Interviewer: The target is an SH3b domain-containing protein from the Bacillus cereus group: MLKRKMSVFVLSFLTLAATFFPSGHAAFADGPGYYTVMSNGEYVNMRSGPSTRYGIMLAYKPGSFLYVDCYKHGAYITGYYGTSNIWNHVYDPNLNTYGYISDTYMYTGSSSPVVPMCHSDR

The starting design is a 65-residue minibinder: MKLSADELIEAIEKLIKIKKEKGLNTERNEIQLKNVKKDKNFDIDYENATKGTRKFIKYYEKQKQ

Where do they meet?

Designer: The site combines loops and strands. On binder helix 2, R28 forms a salt bridge with target D103, while I31, Q32 and N35 gather around target Y80, Y81 and Y107. The following binder loop runs past target K61 and P62, and helix 3 reaches target Y35 and D30. All structures and binding effects here are predicted by computation, with no experimental measurements behind them.

Interviewer: The first candidate has G52L and Y60M in helix 3. What happens?

Designer: G52 only grazes target T36 and F65, as Y60 does target A29 and D30. Computed binding goes down. No reliable pose emerges, so I cannot tell which mutation is responsible.

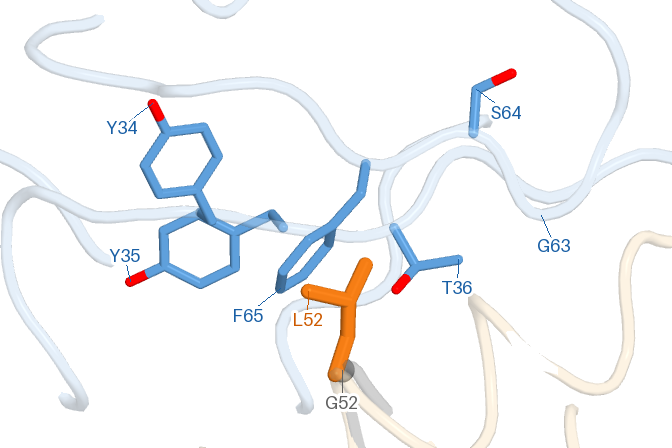
G52L is overlaid on the earlier pose near target Y35, T36 and F65, with the old side chain gray, the new one orange and target residues blue. The close-ups each come from a single predicted structure, whose polar contacts are dashed; the text goes by what most predictions agree on, which may be fewer bonds.

Interviewer: What about N35W, F42N, D43P and I44V?

Designer: N35 rests on target Y80, F42 on target N40 and G41, and I44 on target P62, while D43 pairs with target K61. The predicted effect is negative, and the placement is uncertain. Smaller side chains and a rigid proline may fit this loop poorly.

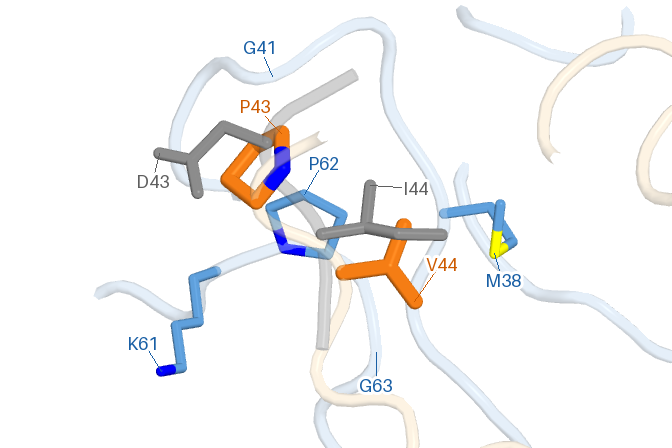
I44V and D43P are shown with target K61 and P62.

Interviewer: And I12L with Q32L?

Designer: I12 brushes target Y107. Q32 hydrogen-bonds to that tyrosine and also contacts target M38, Y80 and Y81. The pair is predicted to destabilize the complex. Leucine cannot make that hydrogen bond, which may matter in this background, but there is no dependable structure to check.

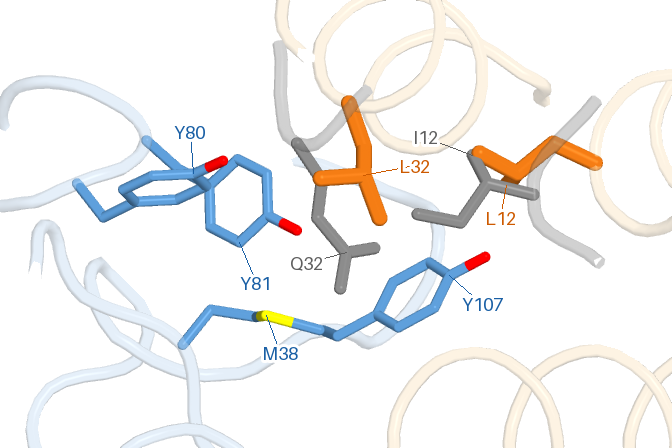
Q32L and I12L appear beside target M38, Y80, Y81 and Y107.

Interviewer: How do R28H and N35T fare?

Designer: Besides its salt bridge, R28 hydrogen-bonds to target T108 and the backbone of target D103, M106 and S110. N35 touches target Y80. Computed binding goes down, with no clear pose. Perhaps the starting interface depends on arginine's long reach, although N35T could also contribute.

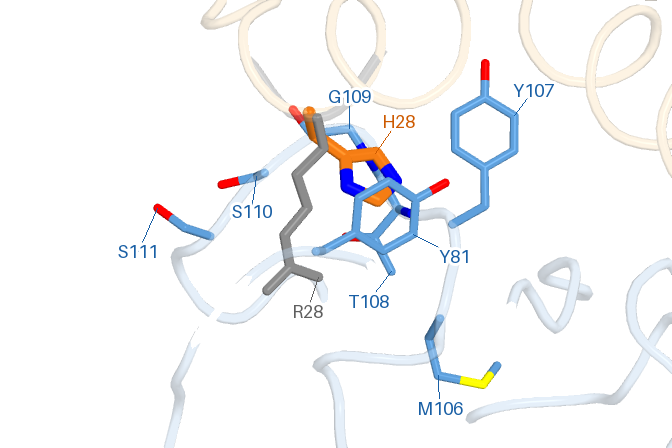
R28H is overlaid on the earlier pose near target Y81, T108 and S110.

Interviewer: Suppose we combine R28N, Q32R, N48L and Y59N.

Designer: R28 and Q32 supply the hydrogen bonds just described, N48 skims target T36 and G63, and Y59 lies against target D30. The predicted effect is negative. The new contacts are unresolved, but altering two well-connected helix 2 residues together is a plausible cause.

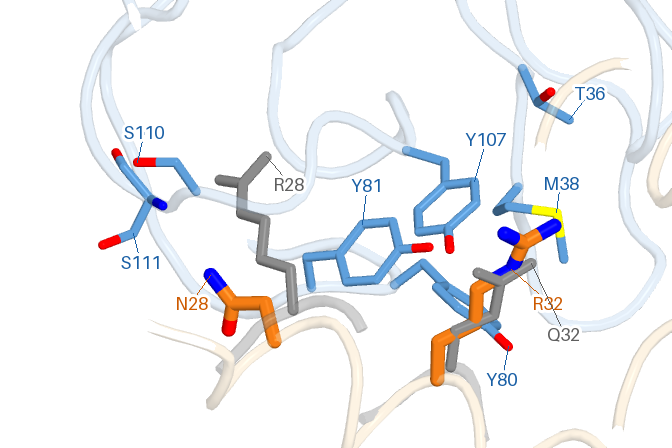
R28N and Q32R are overlaid on the earlier pose near target Y80, Y81 and Y107.

Interviewer: What do I12M and D45E do?

Designer: I12 lightly touches target Y107. D45 sits against target G63 and shares a backbone hydrogen bond with target P62. Computed binding goes down. Both mutations are conservative, and without a trustworthy pose the contacts offer no explanation.

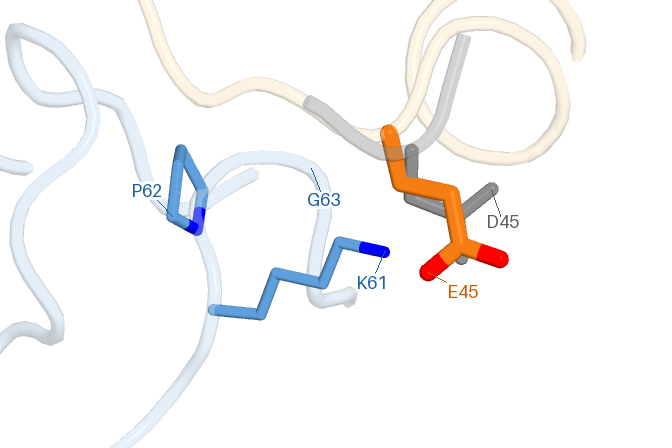
D45E is overlaid on the earlier pose near target K61, P62 and G63.

Interviewer: And the loop mutations L24Q, T26D, D43E and I44V?

Designer: L24 has no lasting contact, T26 grazes target G109, and D43 and I44 meet target K61 and P62. This set is predicted to destabilize the complex, with no settled pose or evident cause. The starting sequence remains the best design so far.

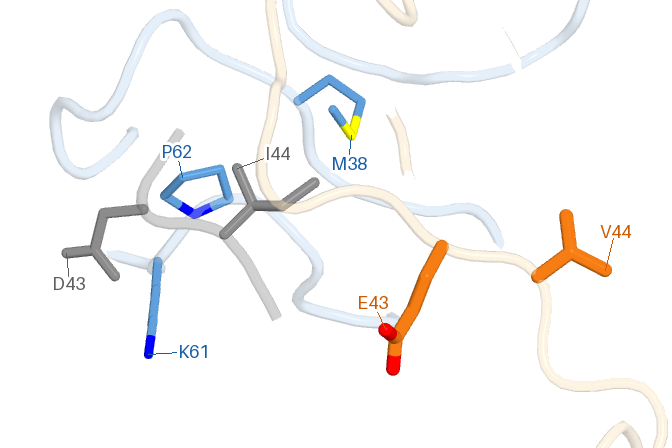
I44V and D43E are overlaid on the earlier pose near target K61 and P62.

Interviewer: What happens with D43M and G52L?

Designer: D43 holds the salt bridge to target K61, and G52 scarcely reaches target T36 and F65. Computed binding goes up sharply, and both mutations carry forward. L52 packs against target Y35 and Y107, while M43 has no steady partner. The binder shifts, bringing N48 onto target F65, A49 onto target Y107 and F56 onto target G109. It gives up hydrogen bonds to the backbone of target M106 and P62, and Q32 leaves target M38.

Leucine probably fills a space between aromatic rings that glycine leaves empty. Still, G52L loses when paired with Y60M, so either D43M helps, Y60M hurts, or both.

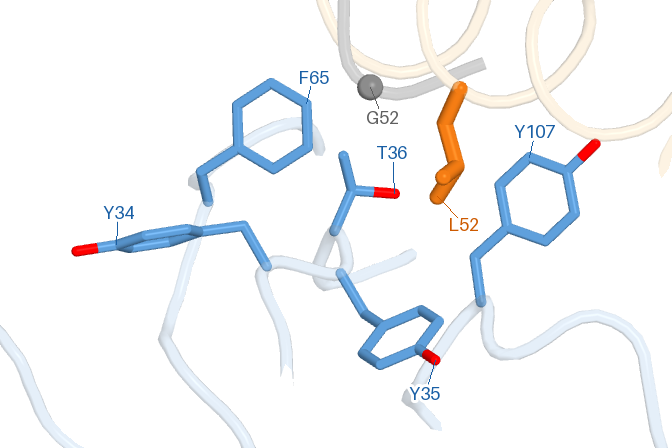
G52L is shown among target Y35, T36, F65 and Y107.

Interviewer: From that design, what about L52P and Y59F?

Designer: L52 lies against target Y35 and Y107, and Y59 now touches target A29. The predicted effect is strongly negative, with no reliable placement. Proline lacks the backbone NH a helix needs, so it may distort helix 3 while also removing leucine's packing.

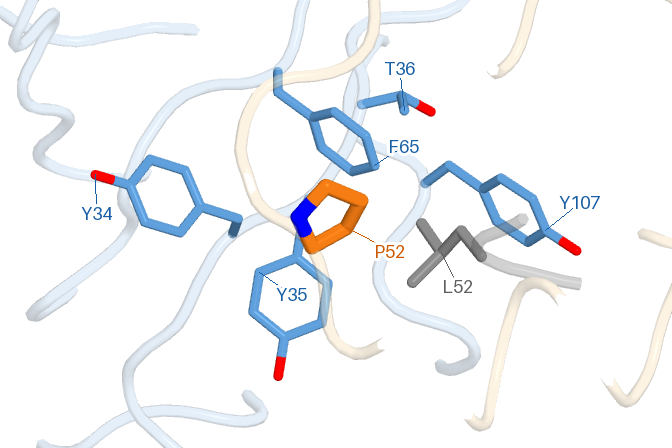
L52P is overlaid on the earlier pose near target Y35 and Y107.

Interviewer: How about K19T with Y59W?

Designer: K19 just reaches target G109, and Y59 rests on target A29. Computed binding goes down steeply, and the pose is uncertain. Tryptophan may not fit where tyrosine does, though losing the lysine could matter too.

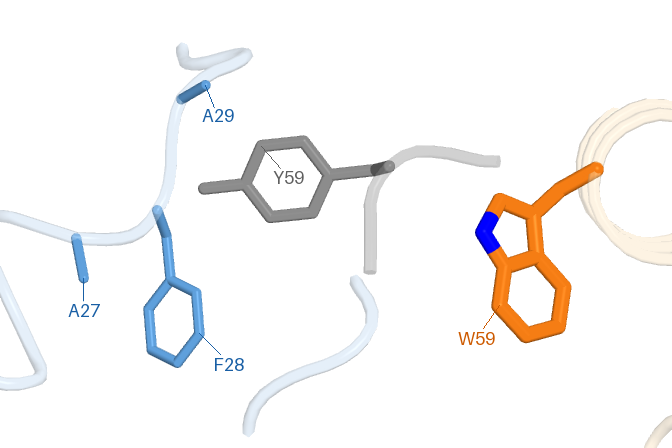
Y59W is overlaid on the earlier pose near target A27, F28 and A29.

Interviewer: The next candidate carries I31E, N35D, N48S and T53I.

Designer: I31 and N35 contact target Y81 and Y80, respectively. N48 touches target F65 and hydrogen-bonds to target G63's backbone, while T53 hydrogen-bonds to target Y107. The set is predicted to destabilize the complex greatly. No clear pose results, but placing acids against aromatic rings and removing threonine's hydroxyl could both be costly.

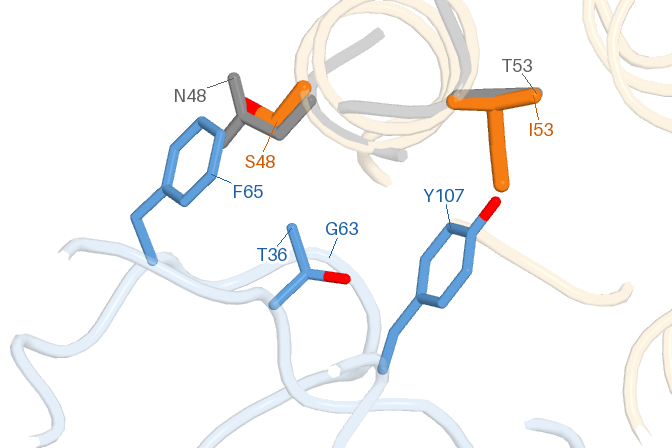
N48S and T53I are overlaid on the earlier pose near target G63, F65 and Y107.

Interviewer: What of R28K, I31V, L52P and F56Y?

Designer: R28 pairs with target D103, I31 touches target Y81, and both L52 and F56 lean on target Y35 and Y107. There is a large negative predicted effect and no dependable pose. Proline within helix 3 is again a suspect, though it is not isolated.

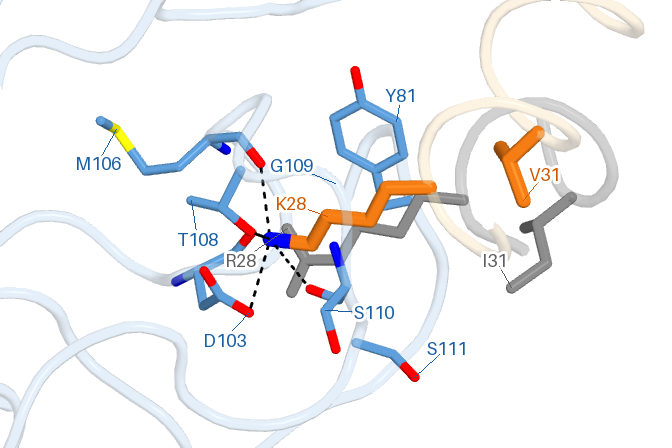
R28K and I31V appear with target Y81, D103 and S110.

Interviewer: And R28H, Q32L, A49V and T50I?

Designer: R28 bonds to target D103 and S110, Q32 contacts target Y80 and Y107, A49 touches target Y107, and T50 has no steady partner. The predicted effect is positive, making this the best design so far, with all four mutations kept.

H28 loses the salt bridge but lies against target Y81, Y107, G109 and S110, hydrogen-bonding to the glycine's backbone. L32 nestles among target M38, Y80, Y81 and Y107. V49 stays on target Y107, and I50 finds no lasting contact. Binder N41 and Y59 gain hydrogen bonds to the backbone of target N40 and F28, respectively.

A ring and a hydrophobic side chain plausibly suit this tyrosine cluster. R28H and Q32L each appear in earlier losing candidates, so their value may depend on the surrounding sequence.

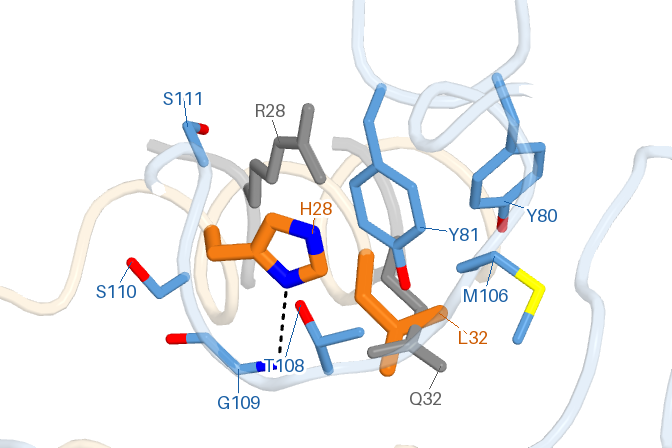
R28H and Q32L are shown with target Y80, Y81, G109 and S110.

Interviewer: Building on that, what do V36D, K51R, L52A and F56M do?

Designer: V36 and K51 brush target Y80 and F65, respectively. L52 contacts target Y35, T36, F65 and Y107, and F56 contacts target Y35, Y107 and T108. Computed binding goes far down, leaving the placement unresolved. Alanine probably leaves a gap, and methionine lacks phenylalanine's flat face.

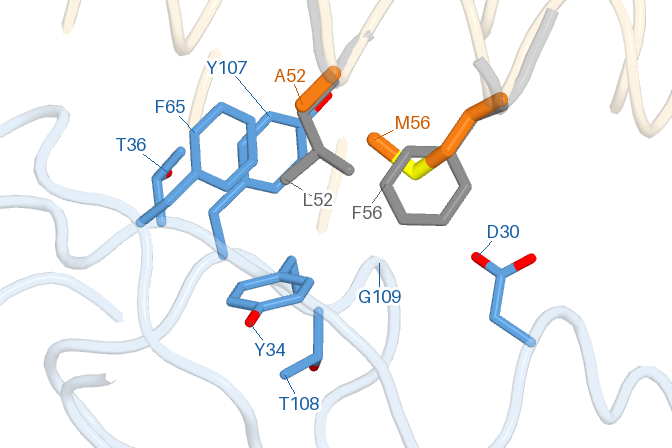
F56M and L52A are overlaid on the earlier pose near target T36, F65 and Y107.

Interviewer: What about H28R with N48E?

Designer: H28 hydrogen-bonds to target G109's backbone, and N48 to target G63's. The pair is predicted to destabilize the complex. R28 recovers the salt bridge with target D103 but lacks histidine's contacts with target Y107 and G109. E48 stays on target F65 without the hydrogen bond.

The pose shifts too. N35 gains a hydrogen bond to target Y80, F42 replaces I44 on target P62, and M43 reaches target M38, while N41 releases target N40 and L52 leaves target T36. The restored salt bridge and other gains apparently do not repay these losses.

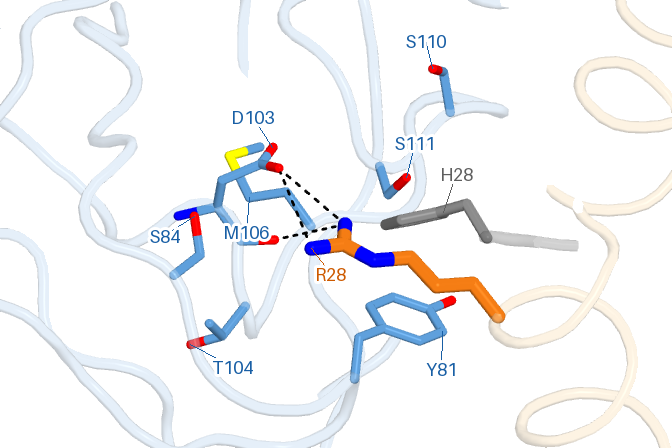
H28R appears beside target Y81, D103 and S111.

Interviewer: How do I31Y and F56L turn out?

Designer: I31 rests on target Y81, and F56 on target Y35, Y107 and T108. The predicted effect is strongly negative. With no reliable pose, I can only suggest that tyrosine crowds position 31 or that leucine covers less of the target than a ring does.

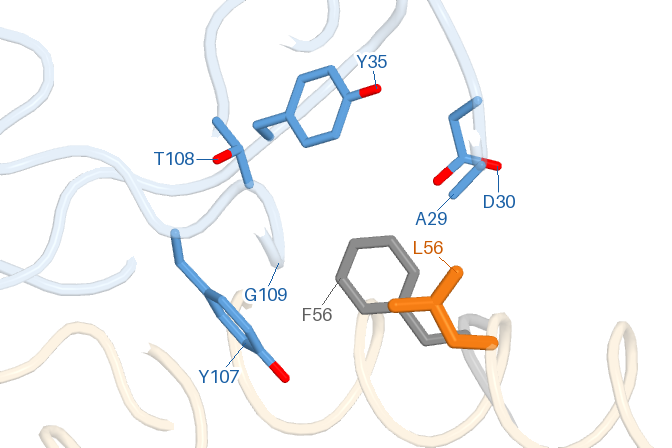
F56L is overlaid on the earlier pose near target Y35, Y107 and T108.

Interviewer: And H28L, N41S, L52K and Y59W?

Designer: H28, N41 and Y59 all hydrogen-bond to the target backbone, and L52 sits among the target's aromatic rings. Computed binding goes down sharply, with no clear placement. Burying lysine's charge is probably expensive, and the other mutations may break those hydrogen bonds.

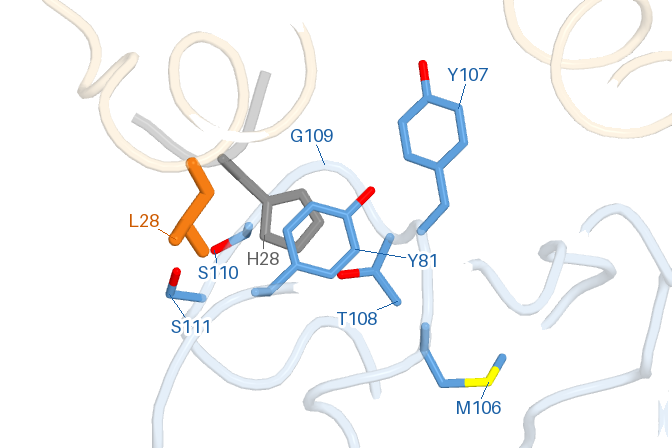
H28L is overlaid on the earlier pose near target Y81, Y107 and G109.

Interviewer: What happens with H28N and Y59K?

Designer: H28 touches target Y81 and Y107 and bonds to target G109, while Y59 bonds to the backbone of target F28 and A29. These mutations are predicted to destabilize the complex severely. The new contacts are uncertain. Both replacements can still hydrogen-bond, which suggests that ring shape matters at one or both positions.

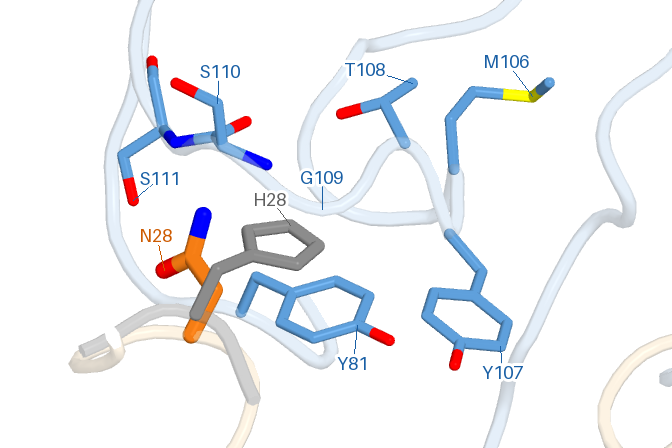
H28N is overlaid on the earlier pose near target Y81, G109 and S110.

Interviewer: Which design is best overall?

Designer: It carries R28H, Q32L, D43M, A49V, T50I and G52L: MKLSADELIEAIEKLIKIKKEKGLNTEHNEILLKNVKKDKNFMIDYENVIKLTRKFIKYYEKQKQ

Its computed binding is far above the start's, and its interface is predicted with confidence.

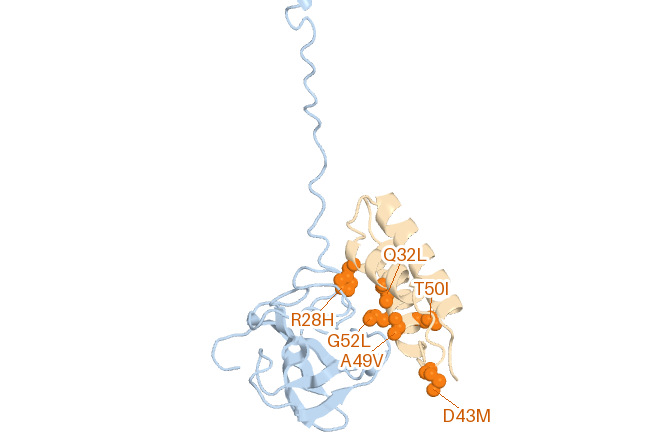
The final complex has the target pale blue and the binder pale orange, with side chains that differ from the start as orange spheres.

Interviewer: So what does this target want from a binder?

Designer: The predictions favor covering its aromatic surface, especially target Y107, from two helices. On binder helix 3, that means leucine at 52, phenylalanine at 56 and a small hydrophobic residue at 49. On helix 2, it means histidine at 28, isoleucine at 31 and leucine at 32, gathered around target Y81.

Around that core, they favor neutral hydrogen-bonding residues: binder N35, N41, N48 and Y59 to the target backbone, and T53 to target Y107. Every candidate changes several residues, so these individual preferences remain inferences. The predictions argue against proline, alanine or lysine at 52, replacing the rings at 56 and 59, placing acids against the target's aromatics, and keeping a salt bridge at the expense of packing.